The target is a glycosyltransferase from a viral metagenome, possibly a single domain of the protein.

Target sequence: MNITIGIMSHEPGELLERCLKSLIDIDAGVPYELKLQLTPGTNPENWNRLFAKCNGDLVCMLEDDTAALRPMWLKSLVDTMLRFPDCGLVMPVETKDGIRPDPGFVPWLNKTSQVIQTFGFCNLIRKGIDLKADENLTYFVDIDLAYQIQQANWKCYCNGHVQMLHGATQGRLSNASDIIEKQREDREYLAKKWSLQDAQA

Starting nanobody, numbered sequentially along the chain: EVQLVESGGGLVQAGGSLRLFCAASGFTVSSYAMAWLRQAPGKRREWVALILRAGVTFYADSVKDRFTISRDNAKNTVSLQMNSLKPEDTAIYFCARGDKGGGALWGQGTQVTVSS

Predicted complex (target, then binder):
């Protein structure tokens, strides 16, 4: 079974260096091919380019603000994929300080759980699933991909025994009115795409 | 002022070699990740080579074993040695400095044309 780690970055920087150094310094526990996508472009465009050039049977898609923390992290995710034959995607839990899990992941700690929505910072995915990041989206690309996996009759899991550092990018973008409006538009788009029933008109 | 200026582009026959240079001013190249990217006509910009602060290098598969990124700290430059050039290497080549909280920086680019 061949494994690829793919890393997306819109621009090289300190977080990408941290990500790459962590892969050099921390034994993933399995051999892997490394692919980089370091071009300017939208998130879904770069996701699609990267995914297409990853040659493994399993592809670990990493955001550049993620870092490995413990030996055997990738082996543990691969073992989840092998233990659950219906697993199309497995993710670890996030920590922002390398010590404590993010509060939003506490329900999944120290166990392996099926999940309906995923976070895109670190996803081990079966390459054979016909996936395409939706280029109409700026935000919630990870949620859209999780629904595509489930539409293809695969399941998503969280392996709460694995933690990865996910450093927040310092960004004025998180509070800009353009970001808030685009997030609202993308949320409405996703609800329509996946027929998620909300308020009636 | 913080600047990146690429040079060394030109016309070369397939199988030939060319060396690109990126002169940095206003900052020290060894303090940042530095990269080369390229954009061919009608195609999206793609990365070519990366050198980290510690000197570790990474290359796109299409150029691995043919191109070499390096830096000269005394001259404050980054270079790209390009060997065994192919027509598909024809592009505008850009030097880039990685983001360290002050924003990423790109140069204006230098044209490389590889004739068959």
């Amino acid at each position: 079974m061949n494994i690829t780690i793919g890393i997306m970055s819109h621009e090289p920087g300190e977080l990408l260096e941290r990500c790459l150094k962590s892969l050099i310094d921390i034994d993933a526990g399995v051999p892997y091919e490394l692919k980089l996508q370091l071009t300017p472009g939208t998130n879904p465009e770069n996701w699609n380019r990267l995914f297409a050039k990853c040659n493994g049977d399993l592809v670990c898609m990493l955001e550049d603000d993620t870092a490995a923390l413990r030996p055997m992290w990738l082996k543990s995710l691969v073992d989840t994929m092998l233990r659950f034959p219906d697993c199309g995607l497995v993710m670890p839990v996030e920590t922002k300080d390398g010590i404590r899990p993010d509060p939003g992941f506490v329900p999944w700690l120290n166990k392996t759980s099926q999940v309906i929505q995923t976070f895109g910072f670190c996803n081990l995915i079966r390459k054979g699933i016909d996936l395409k990041a939706d280029e109409n989206l700026t935000y919630f690309v990870d949620i859209d991909l999780a629904y595509q996996i489930q539409q293809a009759n695969w399941k998503c899991y969280c392996n709460g025994h694995v933690q990865m550092l996910h450093g927040a990018t310092q960004g004025r973008l998180s509070n800009a009115s353009d970001i808030i409006e685009k997030q609202r538009e993308d949320r409405e788009y996703l609800a329509k795409k996946w027929s998620l029933q909300d308020a009636q008109a | 002022e913080v600047q990146l200026v690429e040079s060394g582009g030109g016309l070369v026959q397939a199988g030939g070699s060319l060396r690109l240079f990126c002169a940095a001013s206003g900052f020290t190249v060894s303090s940042y990740a530095m990269a080369w990217l390229r954009q061919a006509p009608g195609k999206r910009r793609e990365w070519v080579a990366l050198i980290l602060r510690a000197g570790v290098t990474f290359y796109a598969d299409s150029v691995k074993d043919r191109f070499t990124i390096s830096r000269d700290n005394a001259k404050n430059t980054v270079s790209l040695q390009m060997n065994s050039l192919k027509p598909e290497d024809t592009a505008i080549y850009f030097c880039a400095r990685g983001d360290k909280g002050g924003g990423a920086l790109w140069g204006q680019g230098t044209q490389v044309t590889v004739s068959s």

The structures and effects on binding described here are computed, so they are plausible estimates rather than measurements.

## Design 1: R53K

R53K, in CDR2, outperforms the starting nanobody in silico and becomes the working design. The starting sequence has no reliably modelled pose. With lysine, the binder settles against a target helix, where K53 forms a salt bridge with E14, lies against E17 and makes a backbone hydrogen bond to it. A positive charge suits these glutamates, but arginine is positive too, so the contacts do not explain the gain.

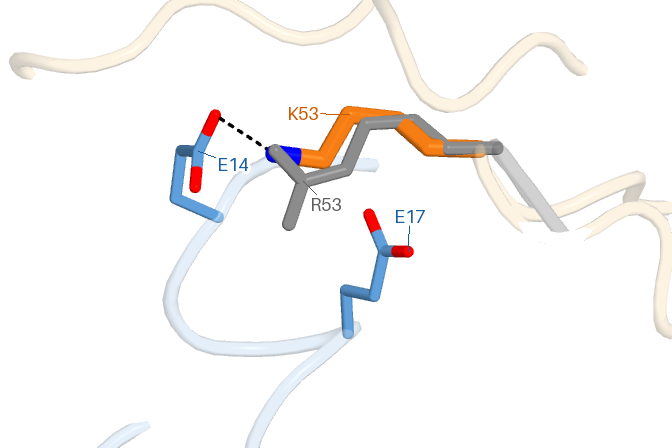
R53K beside target E14 and E17, with the old side chain in gray, the new one in orange and target residues in blue. These views use one predicted model apiece and draw its polar contacts as dashes; the discussion ignores those that don't recur across predictions.

## Design 2: G98S

The calculation disfavors G98S, in CDR3, and glycine stays. G98 only grazes target P12 and G13, yet with serine the binder can no longer be placed with confidence. The loop may need glycine's small size or backbone freedom here.

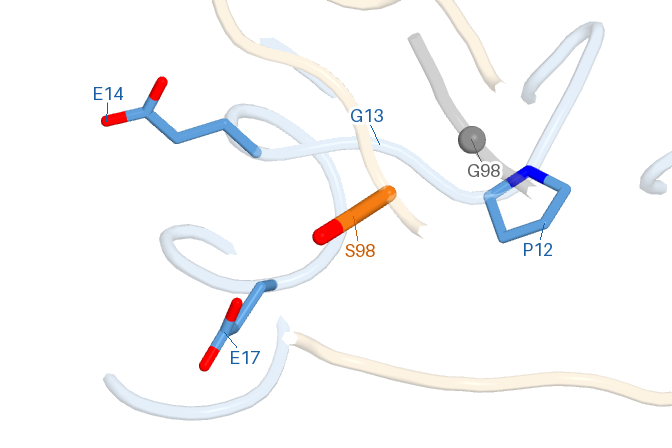
G98S with target P12, G13, E14 and E17.

## Design 3: A104V

A104V, in CDR3, makes no appreciable predicted difference and is not kept. Alanine and valine both rest against target E11, while binder A35 loses its contact with target P12. The extra methyl groups seem to fit without finding a new partner.

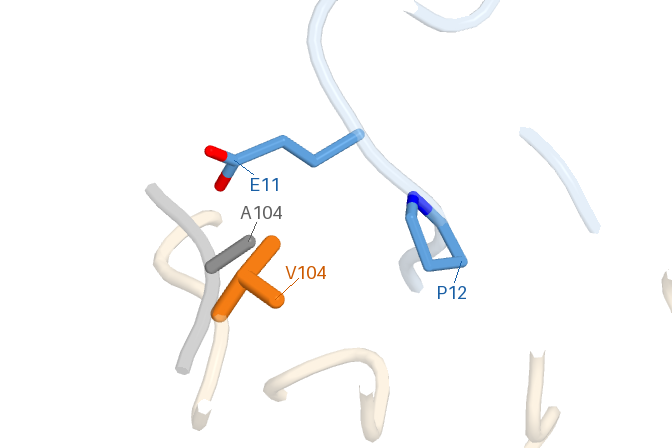
A104V next to target E11 and P12.

## Design 4: A33L

A33L, in CDR1, has a large positive predicted effect and joins K53 in the working design. Alanine hardly reaches target E17, whereas leucine packs against both E17 and P12. Binder A104 and W106 also gain contact with P12, although binder K100 draws away from target E14. Leucine probably fills a gap between the proline ring and the aliphatic part of the glutamate, helping to complete a nonpolar cluster around P12.

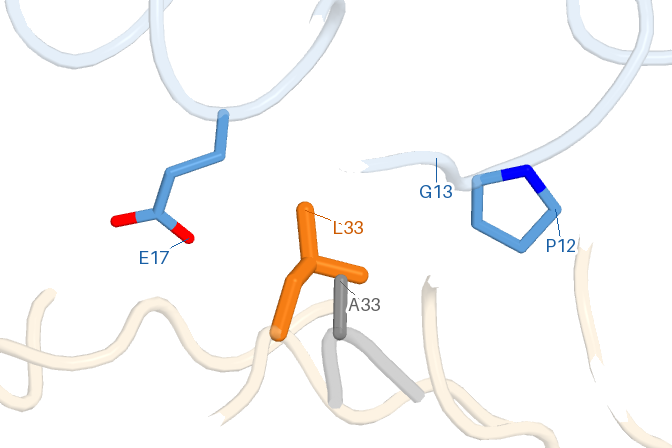
A33L with target P12, G13 and E17.

## Design 5: F58I

F58I, in CDR2, underperforms by a wide margin in silico, so phenylalanine remains. Its ring covers a hydrophobic patch formed by target L20 and I24 on the helix and L34 on a strand. Isoleucine retains only L20. Being hydrophobic is apparently not enough here, and the side chain also needs the breadth to span helix and strand.

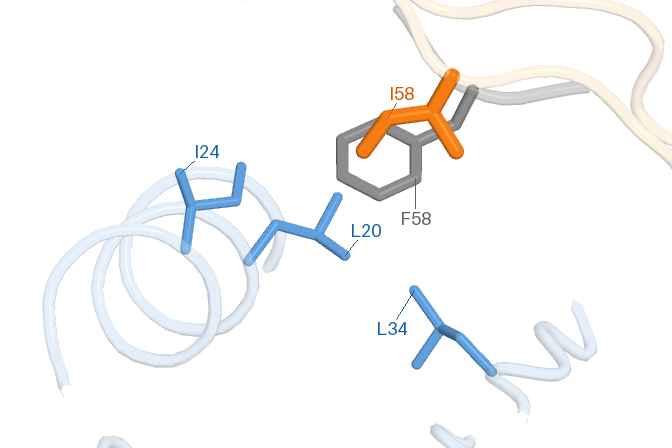
F58I at target L20, I24 and L34.

## Design 6: L33S

The calculation strongly disfavors L33S, and CDR1 keeps its leucine. Serine merely brushes target G13 and E17, and target P12 loses its packing with position 33 as well as with binder A104 and W106. In CDR3, K100 regains target E14 and D99 gains a backbone hydrogen bond with P12, but D99 also comes near the like charge of target E11. This largely undoes the contacts that came with leucine, supporting the idea that nonpolar bulk holds the cluster together.

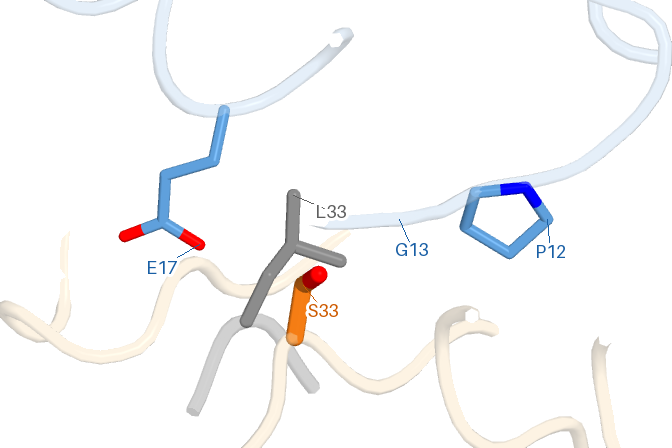
L33S with target P12, G13 and E17.

## Design 7: V56Q

With V56Q, in CDR2, the prediction is essentially unchanged, and the working design retains valine. Both side chains lie against target I24. Glutamine's methylene groups may stand in for valine, so this contact does not seem to demand a wholly nonpolar residue.

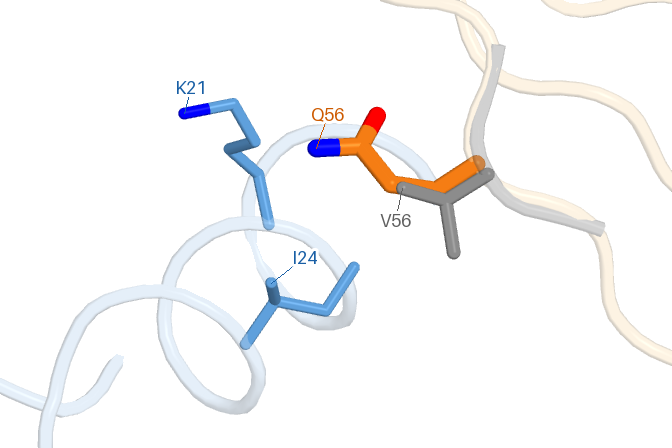
V56Q near target K21 and I24.

## Design 8: G102R

G102R, in CDR3, is favored by the calculation and is carried forward with L33 and K53. Glycine makes only glancing contact with target E11, G13 and E14. Arginine reaches an acidic loop, packing against target D64 and D65 and forming salt bridges with both. Its neighbor G101 gains backbone-to-backbone hydrogen bonds with target E14 and L15, while binder K53 gives up its salt bridge with E14. The long, positive side chain likely anchors CDR3 at the aspartates and helps seat its backbone on the helix.

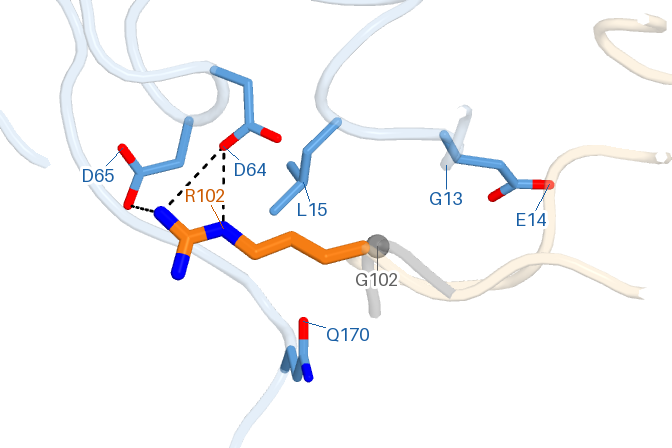
G102R with target D64 and D65 and nearby G13, E14, L15 and Q170.

## Design 9: K53R

K53R restores the original CDR2 residue and comes out about level in silico, so lysine stays. Arginine preserves lysine's packing and backbone hydrogen bond with target E17 and adds salt bridges with E14 and E17. Meanwhile, framework R44 loses its salt bridge with target E45, which may offset them. Either basic residue appears to serve at this point, so lysine's earlier advantage seems to depend on the rest of the binder.

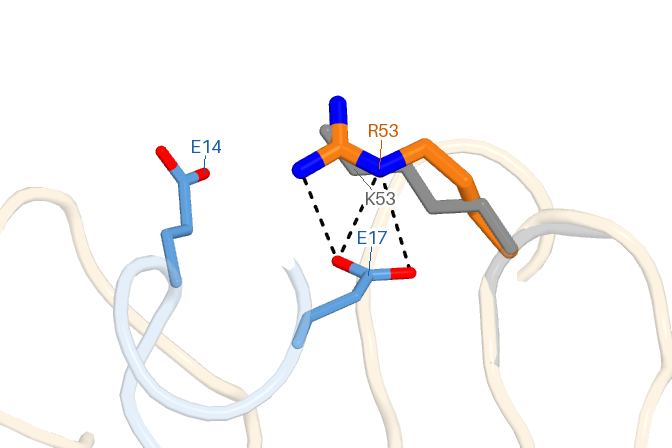
K53R beside target E14 and E17.

## Design 10: K100F

The predicted effect of K100F, in CDR3, is strongly negative, and the swap is dropped. Lysine makes only a faint contact with target E14, and phenylalanine finds no lasting partner. Binder L50 picks up target L38, but A35 leaves target P12, R44 leaves target T39, and D99 loses its backbone hydrogen bond with E14. Lysine may matter through the shape of the loop or through its charge near an acidic surface.

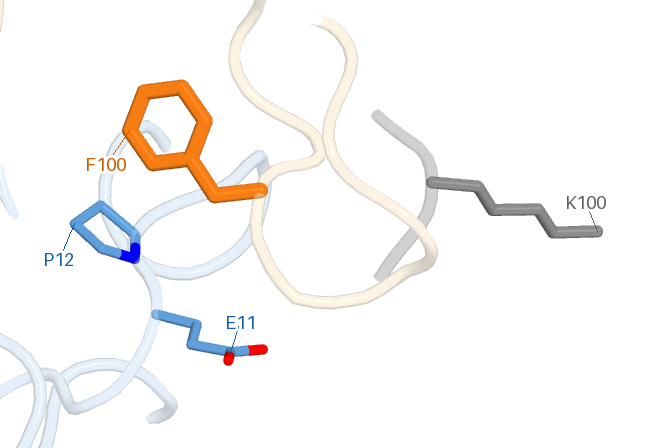
K100F with target E11 and P12, the old binder overlaid on the new pose.

## Design 11: R102Y

R102Y, in CDR3, falls far behind the working design in silico, and arginine is retained. The packing and salt bridges with target D64 and D65 disappear, leaving tyrosine just skimming target E11 and G171. Binder K53 recovers its salt bridge with target E14, but R44, R45 and A104 lose their contacts with target T39, P40 and E11, respectively. A large neutral side chain does not replace arginine, which points to charge pairing as a source of its benefit.

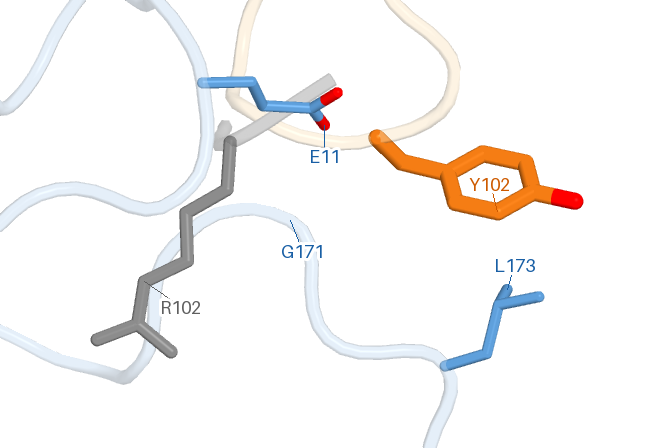
R102Y with target E11, G171 and L173, the old binder overlaid on the new pose.

## Design 12: V56M

V56M, in CDR2, is heavily disfavored by the calculation and is not adopted. Methionine touches target I24 just as valine does. Elsewhere, binder A35, R102 and R44 lose packing with target P12, D65 and T39, respectively, while K53 regains its salt bridge with target E14 and D61 settles against target K35. The binder may shift as a whole, but the local contacts do not explain why methionine costs so much when the similarly long glutamine does not.

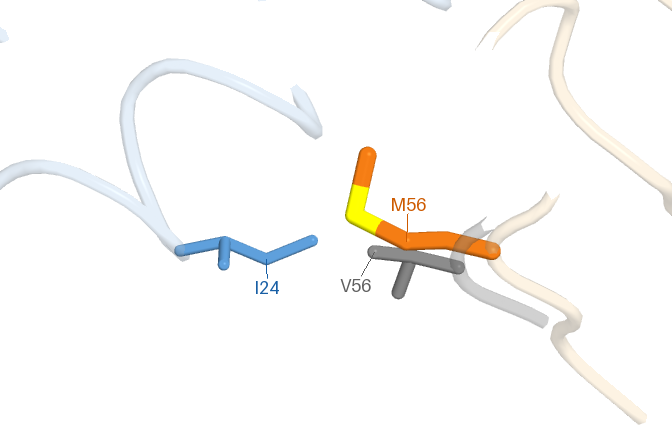
V56M against target I24.

## Design 13: F58Y

F58Y, in CDR2, is roughly neutral in the calculation, and phenylalanine stays in the working design. Tyrosine keeps target L20 and L34 but loses I24. Taken with the isoleucine result, this suggests that an aromatic ring reaching from helix to strand is what counts, and that an added hydroxyl is tolerated.

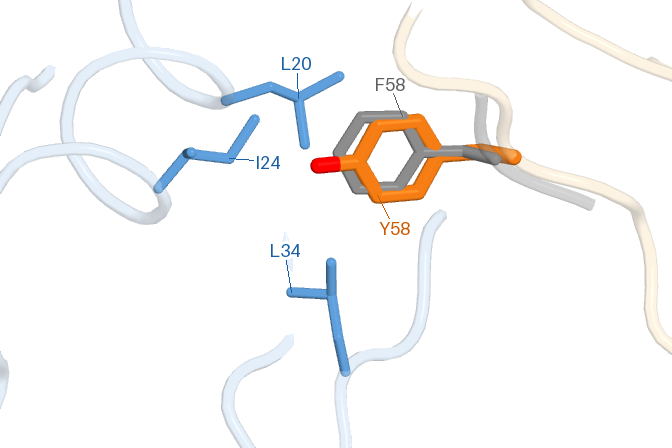
F58Y at target L20, I24 and L34.

## Design 14: K100N

K100N, in CDR3, greatly underperforms in silico, so lysine is kept. Asparagine packs against target E14, which lysine scarcely meets. However, binder L33 trades target P12 for L16, A35 also leaves P12, and R44 loses target T39. An aromatic and a small polar replacement both remove the positive charge and both disturb the same distant contacts, so K100 may help position the binder despite touching so little.

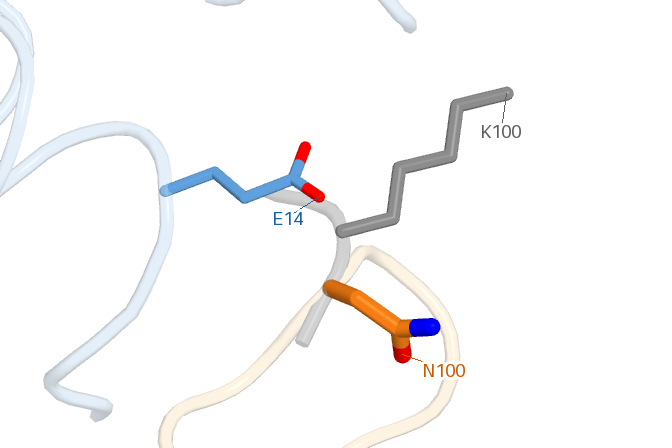
K100N next to target E14.

## Design 15: D99N

The predicted effect of D99N, in CDR3, is negative, and aspartate remains. The backbone hydrogen bond with target E14 survives, and binder K100 gains packing on E14, but L33 loses target P12 and A104 loses target E11. Removing a negative charge might be expected to help near these glutamates. That it does not suggests the carboxylate supports the binder's own loop conformation.

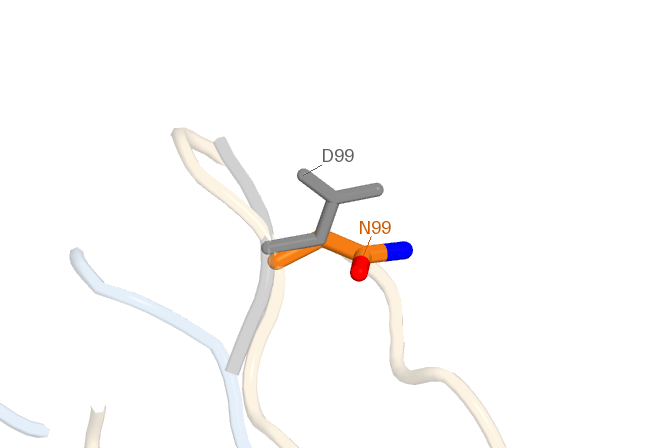
Close-up of D99N, with no target residue near enough to be drawn.

## Design 16: R97L

R97L, at the base of CDR3, is strongly disfavored by the calculation and is set aside. Arginine has only a marginal contact with target P12, and leucine has no consistent one. Binder L33 and A35 both lose P12 and D99 loses its backbone hydrogen bond with target E14, while D61 gains packing on target K35. R97 probably acts indirectly, bracing the loop in a shape that fits the target.

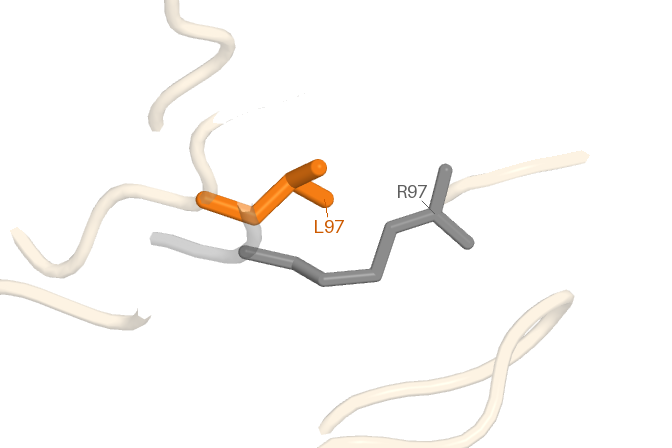
Close-up of R97L, with no target residue near enough to be drawn.

## Design 17: L33D

L33D, in CDR1, has a large negative predicted effect, and leucine stays. Where leucine packs against target P12 and E17, aspartate leaves the complex without any dependable pose. It likely both removes the nonpolar filling and brings a repelling charge toward E17, consistent with leucine also outperforming alanine and serine in silico.

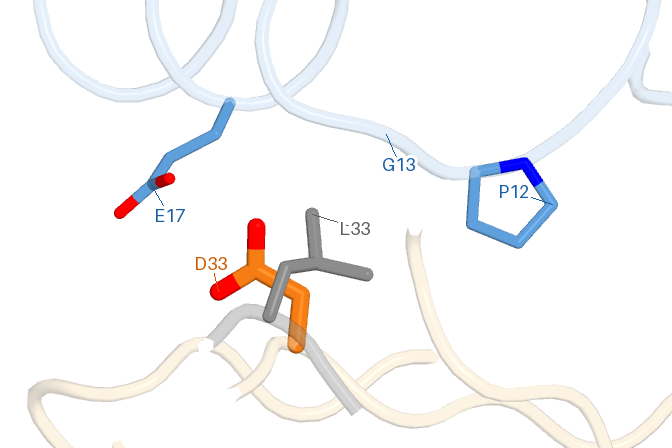
L33D with target P12, G13 and E17.

## What the predictions favor

The best design overall is design 8, which combines A33L, R53K and G102R. It far outperforms the starting nanobody in silico and has a confidently modelled interface.

Final sequence: EVQLVESGGGLVQAGGSLRLFCAASGFTVSSYLMAWLRQAPGKRREWVALILKAGVTFYADSVKDRFTISRDNAKNTVSLQMNSLKPEDTAIYFCARGDKGRGALWGQGTQVTVSS

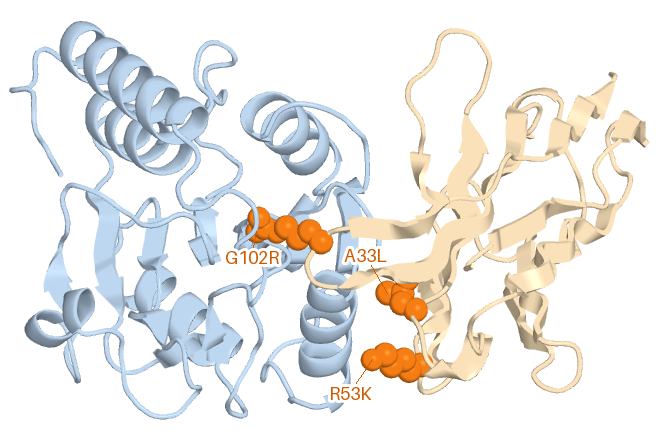
The whole final complex, with the target in pale blue, the binder in pale orange and the side chains that differ from the start as orange spheres.

The predictions favor nonpolar cover for two parts of this target. Target P12 is surrounded by binder L33, A35, A104 and W106, and leucine is the best residue tried at 33. The patch of target L20, I24 and L34 calls for an aromatic ring at 58, either phenylalanine or tyrosine, flanked by L52 and by valine or glutamine at 56.

At the target's acidic sites, the predictions favor long, positive side chains: arginine at 102 for D64 and D65, and lysine or arginine at 53 beside E17. The backbone of binder D99 and G101 hydrogen-bonds to the start of the target helix at E14 and L15. The framework extends the modelled interface, with W47 on target L36 and L38, R45 on target P40, and salt bridges from R44 to target E45 and from D61 to target K35, though no swap probes these positions.

The swaps to avoid, by the same predictions, are small or acidic residues at 33, isoleucine at 58, methionine at 56 and loss of the charge at 102. Binder R97, G98, D99 and K100 are best left alone: their side chains contribute little direct contact, yet every replacement tried is disfavored, probably because they shape and position CDR3.